A binder for this site on a nuclear transport factor 2 family protein from Flavobacteriaceae has to satisfy two kinds of chemistry at once. Aromatic rings and threonines offer surfaces to pack against, but they lie among lysines, acidic side chains and a glutamine, polar groups that are costly to strip of water unless they find new partners.

The target sequence: MRILIIALLIGMSIQISAQEKEVAIEDVTKVSYNYIDAFYKVDTTLAYQSVHKDLRKVGWWYNDKTKSYSGPLEMPFNKLVDLAKKWNLKGDRTDANSIREVKVLEVSDKIAVAKVSAVWGIDYLNLVRTDEGWKIINIVWQSKPKFSLNE

The starting design, a 67-residue helical minibinder: MTKEEMREEFMDMLETAYDLGASNKSLTELADAARAVKASEGEESKEKFNDLKNLYLSVVKEAKAAQ

Modelled complex:
Amino acid sequence: MRILIIALLIGMSIQISAQEKEVAIEDVTKVSYNYIDAFYKVDTTLAYQSVHKDLRKVGWWYNDKTKSYSGPLEMPFNKLVDLAKKWNLKGDRTDANSIREVKVLEVSDKIAVAKVSAVWGIDYLNLVRTDEGWKIINIVWQSKPKFSLNE
Amino acid sequence: MTKEEMREEFMDMLETAYDLGASNKSLTELADAARAVKASEGEESKEKFNDLKNLYLSVVKEAKAAQ
Repeated sequence: MRILIIALLIGMSIQISAQEKEVAIEDVTKVSYNYIDAFYKVDTTLAYQSVHKDLRKVGWWYNDKTKSYSGPLEMPFNKLVDLAKKWNLKGDRTDANSIREVKVLEVSDKIAVAKVSAVWGIDYLNLVRTDEGWKIINIVWQSKPKFSLNE
Repeated sequence: MTKEEMREEFMDMLETAYDLGASNKSLTELADAARAVKASEGEESKEKFNDLKNLYLSVVKEAKAAQ
């Protein structure tokens, strides 16, 4: 009796933990897509909801004329929101075939890592779980790679 | 009031609500109300914009009370 009850409780705990991880992956994925869509759809609500107010974002942009990267380009939260208001305001930066991909690389109970591929290049996201859900708190990004790094 | 002026006022409302600590749910409700304004025309747009303003005032009041 006691051994069977302990085994059932252990089995329930493993199942609950697996379900919690799957939910976190789904939520991190959604937040990462909302981050892309803040710019693609000119929707600052998605920026407020997906990005942490203490964001640190830094990136490098490749200049074809100089054959070198320019940077670092730093963008705190308020400037990210300002960019979301105007980046695609004319609607001509994207179309239905524009790259819009999210890959969740790692998820824990408090932090996560995801990769975004968008028309501007690649963003590596660090996310943190808050009382209002998952939020992007750190971004390191680059313009489109000079060569494919996919395997 | 033009649709562009309504859009600009909405973005100010959204920023103020966010700065006061409005929940993600409240921000979504404001955004949904703004989409209803954008999707409507004429007098319906004015009516829906008034609905948005009333919702905004309620969201702000609630956020201030929670501080």

Every structure and every change in binding described here was computed, and none was measured.

In the starting model, the binder's first helix placed M11 against target K85, L14 against target T44, T45 and Y48, and Y18 against target Y48 and F77. Its second helix was more polar: N24 hydrogen-bonded with target Q49 and E132, T28 with target Q49, and R35 formed a salt bridge with target D43, while A31 rested on target T45. Each mutant was made from the best design so far, the incumbent, and all substitutions are in the binder.

## Y18W

The Y18W mutant's engagement with the target likely faded. Tryptophan kept the tyrosine's contacts with target Y48 and F77 and also reached K53, but binder N24 stopped packing against target E132. The larger ring may have gained its extra surface at a neighbour's expense.

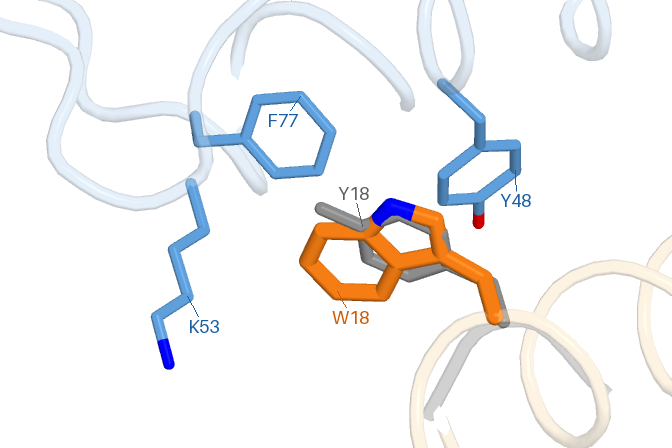
Y18W beside target Y48, K53 and F77, with the old side chain in gray, the new one in orange and target residues in blue. In every panel, a dashed line is a polar contact in that particular model; the text goes by what most predictions agree on, which may be fewer bonds.

## L14S+Y18Q

When L14S+Y18Q was introduced into the incumbent, predicted binding declined sharply. Binder L14 and Y18 had covered target T44, T45, Y48 and F77, and with serine and glutamine there the binder could not be placed reliably. Losing so much nonpolar surface from the first helix is a plausible cause, though the two effects cannot be separated.

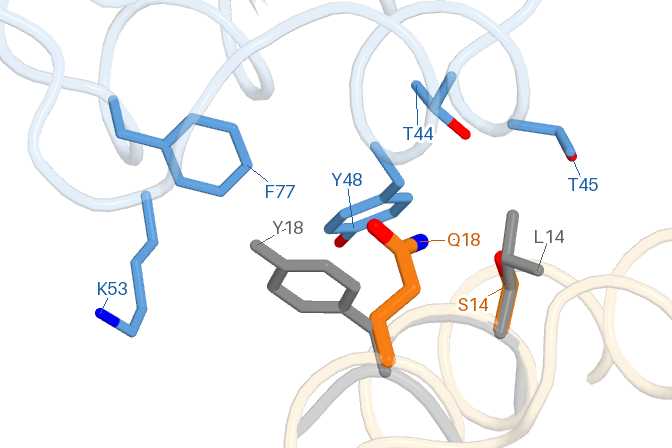
L14S+Y18Q laid onto the earlier pose, near target T44, T45, Y48 and F77.

## N24R

The takeaway for N24R was that modelled binding deteriorated badly. Asparagine had nestled against target Q49 and E132, hydrogen-bonding to the latter's backbone. Arginine might seem a natural partner for that glutamate, but no dependable pose emerged, suggesting that a long, charged side chain could not stand in for a neutral amide.

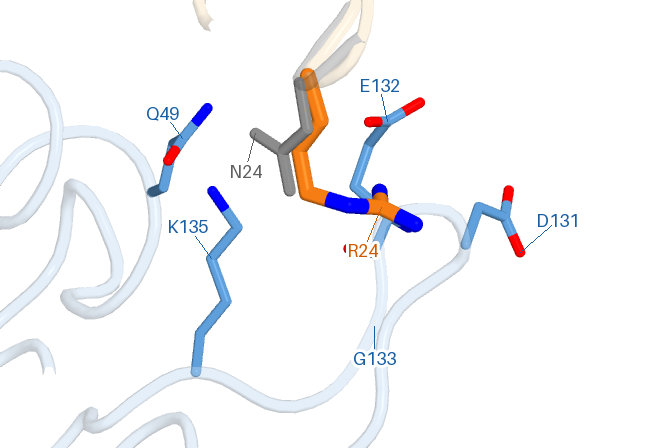
N24R superimposed on the earlier pose, with target Q49, E132 and K135.

## E15Y

The E15Y mutant's hold on the target likely weakened a great deal. Binder E15, on the first helix, had only grazed target Y48 and K85, yet tyrosine left the binding mode uncertain. Such light contacts do not explain the loss, though a negative charge near target K85 may have mattered.

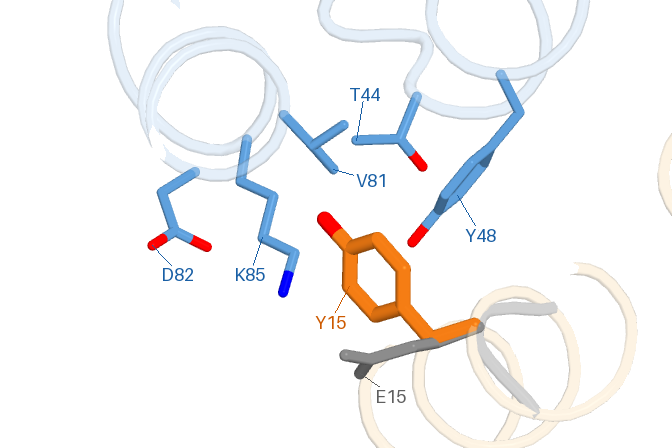
E15Y laid onto the earlier pose, near target Y48, D82 and K85.

## Y18W+N24S

With Y18W+N24S in the incumbent, computed binding fell steeply. Neither the aromatic packing at target Y48 and F77 nor the hydrogen bonds at Q49 and E132 could be modelled with confidence. Y18W alone had done less harm, so the short serine probably added to the damage.

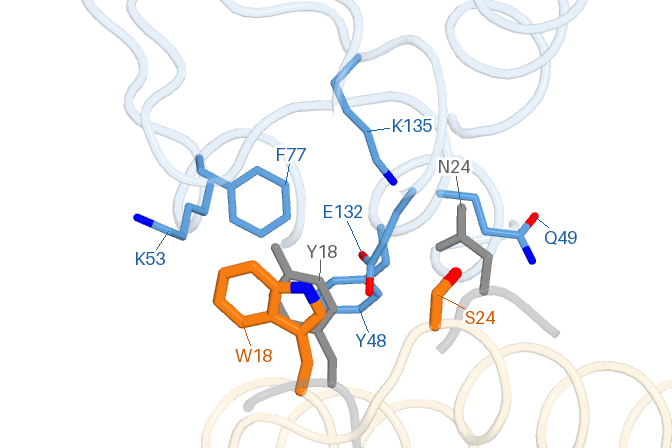
Y18W+N24S with target Y48, Q49, F77 and E132.

## M11L+N24Q

For M11L+N24Q, the prediction was that binding held steady, and the starting design remained the incumbent. Leucine still lay against target K85 and also touched T44. Glutamine lost the hydrogen bond to the backbone of target E132 but kept the backbone hydrogen bond to Q49 and the packing against both. Retaining an amide may have preserved the fit, although the two substitutions could also have offset each other.

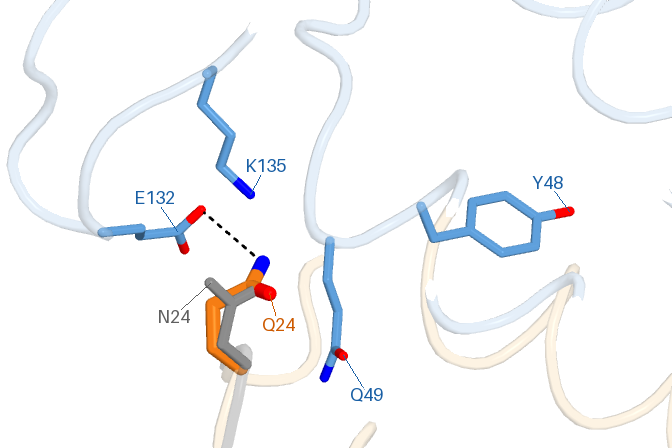
N24Q beside target Y48, Q49, E132 and K135.

## Y18E+A31R

The Y18E+A31R mutant's engagement likely faded severely, and no convincing complex was found. Glutamate put a charge where a ring had met target Y48 and F77, and arginine put bulk where a methyl group had met target T45. Either could have disrupted the interface.

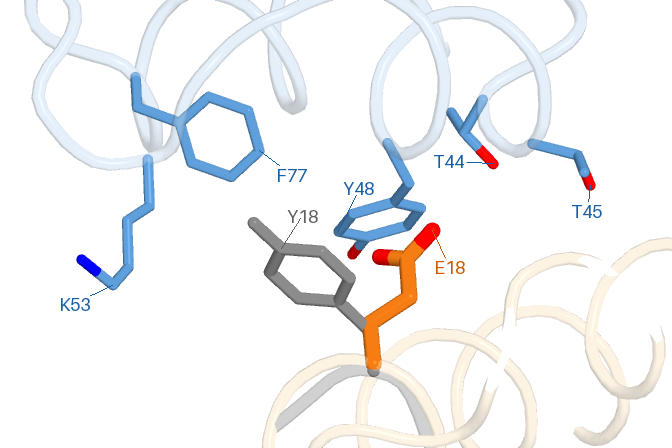
Y18E overlaid on the earlier pose, with target T45, Y48, K53 and F77.

## M11V

When M11V was introduced, predicted binding improved, and this mutant became the incumbent. Valine leaned on target K85 just as methionine had, so the contacts do not explain the gain. One possibility is that a compact side chain has less flexibility to give up on binding.

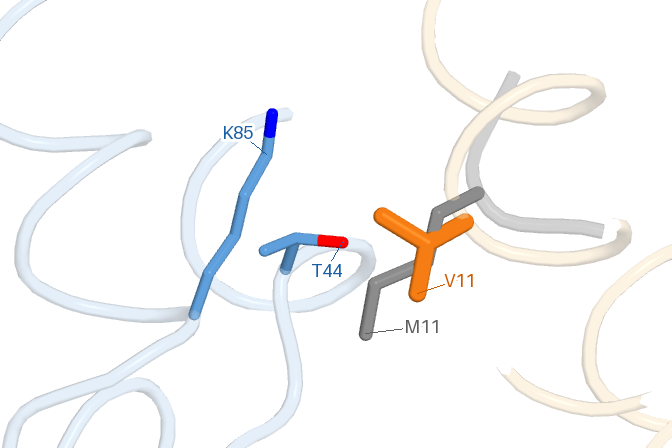
M11V next to target T44 and K85.

## Y18F+N24E

The verdict on Y18F+N24E was a large drop in expected binding, with no trustworthy pose. Phenylalanine removed the hydroxyl from the ring facing target Y48 and F77. Glutamate replaced a neutral amide beside target E132, where the two acids could have repelled each other.

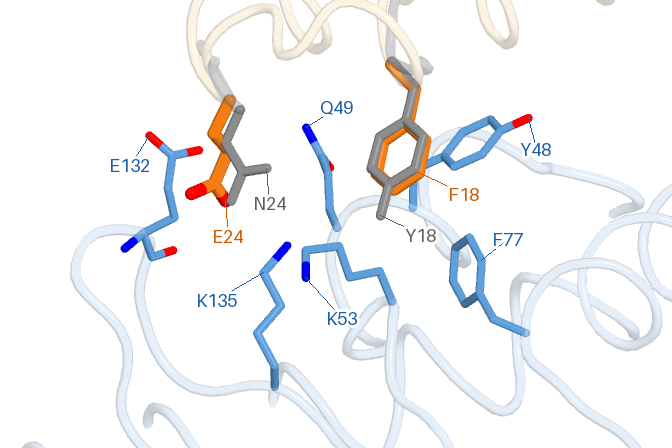
Y18F+N24E laid onto the earlier pose, near target Y48, Q49, F77 and E132.

## L14F+T28V

The L14F+T28V mutant likely engaged the target far less well. Phenylalanine kept leucine's contacts with target T45 and Y48 but lost T44. Valine, shaped like threonine but lacking its hydroxyl, gave up the hydrogen bond to target Q49 and merely brushed it.

The binder also shifted. Its F10 and R35 gained contacts with target T45, and its K38 bonded to the backbone of target K41, but its Y18 left target F77 and its N24 left target Q49. The new contacts apparently did not make up for the old.

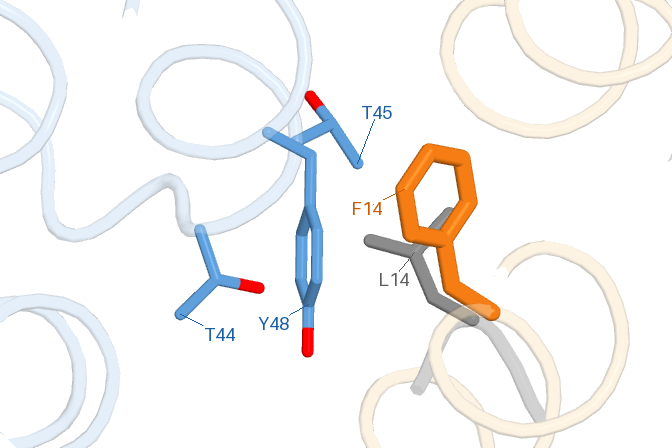
L14F with target T44, T45 and Y48.

## Y18F

When Y18F entered the incumbent alone, modelled binding declined. The ring still met target Y48 and F77, so no lost contact accounts for the result, though the hydroxyl may suit the polar surroundings of that patch. The loss was smaller than with Y18F+N24E, implying that N24E had carried its own cost.

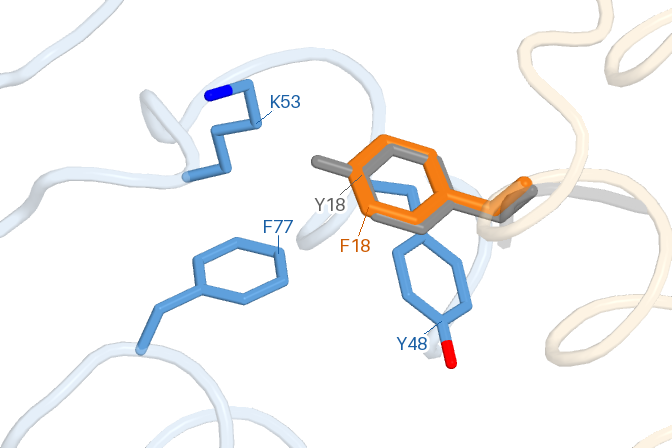
Y18F beside target Y48, K53 and F77.

## L27M

The takeaway for L27M was that predicted binding deteriorated. Leucine, on the second helix, had only skimmed target T45, Y48 and Q49, whereas methionine settled against Y48. The pose moved, bringing binder F10 to target T45 and binder Y18 to target K53. However, binder V11 lost target K85, binder L14 lost target T44 and T45, and binder E15 approached the like-charged target D82. Closer packing at one position had evidently not improved the whole fit.

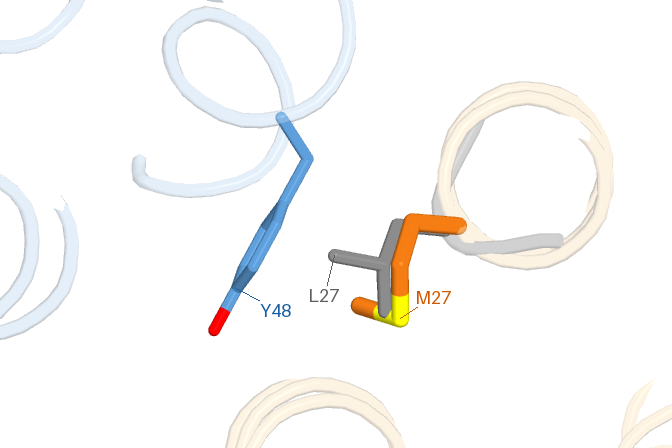
L27M and target Y48, with the old binder laid onto the new pose.

## V11F+A31Q

The V11F+A31Q mutant's grip likely loosened greatly. Both substitutions enlarged small side chains, which had rested on target K85 and T45 respectively, and the binder's position became uncertain. Crowding at either spot is a reasonable guess, although the longer methionine and leucine had both fitted at position 11.

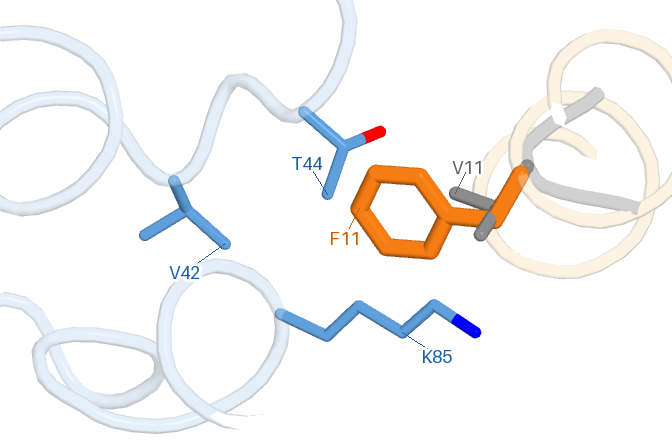
V11F near target V42, T44 and K85.

## N24P

Once N24P was introduced, computed binding plunged, and no reliable pose remained. Proline has neither a side-chain amide nor a backbone NH, and it restricts backbone shape. It probably could not reproduce asparagine's hydrogen bonding with target Q49 and E132.

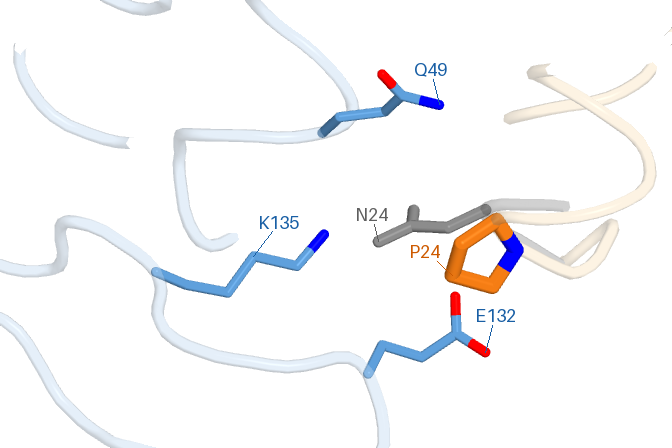
N24P superimposed on the earlier pose, with target Q49, E132 and K135.

## N24A+L27Q

For N24A+L27Q, the result was much weaker predicted binding and no well-defined complex. Alanine removed the amide next to target E132, while glutamine put a polar group where leucine had lain near target T45, Y48 and Q49. The outcome fits the sensitivity of binder position 24, but L27Q may share the blame.

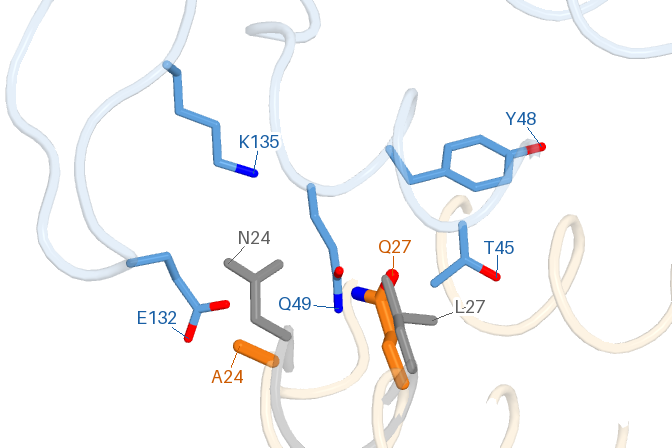
N24A+L27Q laid onto the earlier pose, near target T45, Y48, Q49 and E132.

## F10Y+S45A

The F10Y+S45A mutant's engagement likely intensified greatly, and it became the incumbent, carrying M11V along. Binder F10 had scarcely reached target T45, whereas tyrosine packed against it. Binder position 45, on the third helix, made no consistent target contact as serine or alanine. Alanine might have stabilized that helix, and neither substitution can be credited alone.

The pose shifted too. Binder Y18 gained packing against target N78, and binder N24 gained a hydrogen bond to target H52. As with L27M, binder V11 lost target K85, binder L14 lost target T44 and T45, and binder E15 neared target D82. Since those shared changes accompanied opposite outcomes, the new contacts at target H52 and N78 are more plausible sources of the gain.

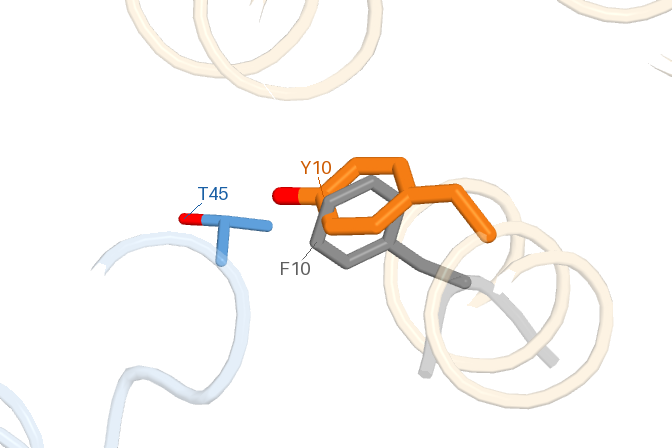
F10Y beside target T45.

## L27I+R35I

When L27I+R35I was introduced into the new incumbent, expected binding declined steeply. Isoleucine preserved leucine's packing against target Y48 and K53. Binder R35 had formed a salt bridge with target D43, hydrogen-bonded to T45 and lain along T45, L46 and Q49, and its replacement kept only the Q49 contact.

Elsewhere, binder L14 and A31 gained packing against target T45 and Q49 respectively, but the hydrogen bonds from binder N24 to target H52 and binder D32 to target Q49 disappeared. Losing the arginine looks the likelier cause, though it was not tested alone.

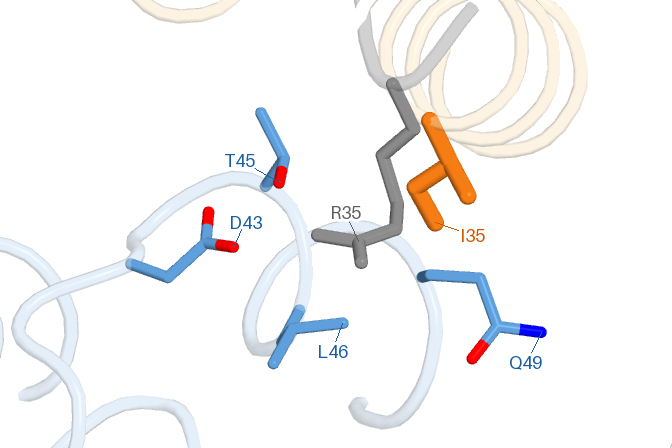
R35I with target D43, T45, L46 and Q49.

## T28R+D32F

The takeaway for T28R+D32F was that modelled binding deteriorated sharply. In the incumbent, binder T28 touched target E132 and hydrogen-bonded to K135, while binder D32 hydrogen-bonded to target Q49. Arginine instead engaged target K41, V42 and D43, forming a salt bridge with the last, and phenylalanine lay against target K41. Binder Y10 lost target T45, and binder R35 lost target Q49. The new salt bridge apparently could not repay the loss of the existing polar network.

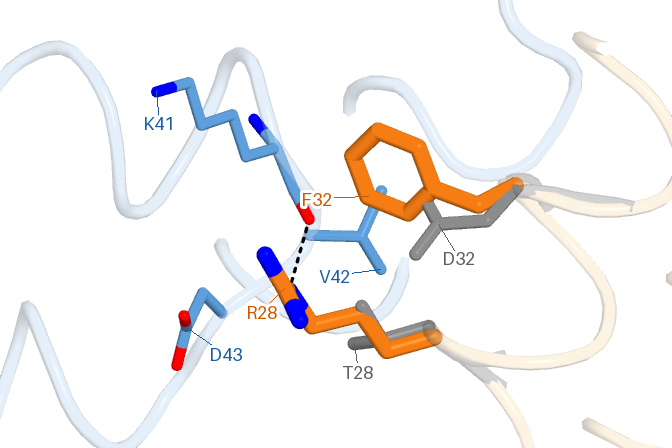
T28R+D32F near target K41, V42 and D43, with the old binder laid onto the new pose.

## What the predictions favor

The best design was M11V+F10Y+S45A, predicted to bind far better than the start and with a confidently modelled interface.

Its sequence: MTKEEMREEYVDMLETAYDLGASNKSLTELADAARAVKASEGEEAKEKFNDLKNLYLSVVKEAKAAQ

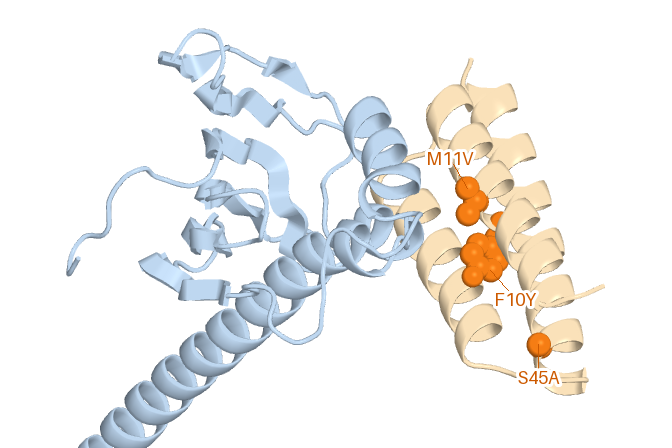
The whole final complex, with the target in pale blue, the binder in pale orange and side chains that differ from the start as orange spheres.

On the binder's first helix, the predictions favor aromatic and aliphatic packing: Y10 against target T45, L14 against target Y48, and Y18 against target K53, F77 and N78. Tyrosine at 18 outperformed both phenylalanine and tryptophan, and valine at 11 beat methionine, while Y10 is supported only together with binder A45. Binder E15 appears worth keeping, since it formed a salt bridge with target K85 despite lying near D82.

On the second helix, they favor leucine at 27 and alanine at 31 against target Y48, surrounded by well-matched polar groups. Position 24 seems to need a neutral amide, with asparagine bonding to target H52 and the backbone of K53. Binder T28 and D32 supplied hydrogen bonds to target K135 and Q49 respectively, binder K25 rested on target E132, and binder R35 and K38 paired their positive charges with target D43.

The predictions argue against charge or proline at binder position 24, tyrosine at 15 and methionine at 27. With less certainty, because the substitutions came in pairs, they also discourage replacing L14 or Y18 with smaller polar residues, putting large side chains at 11, 14 or 31, and trading the second helix's hydrogen bonds and salt bridges for hydrophobic surface.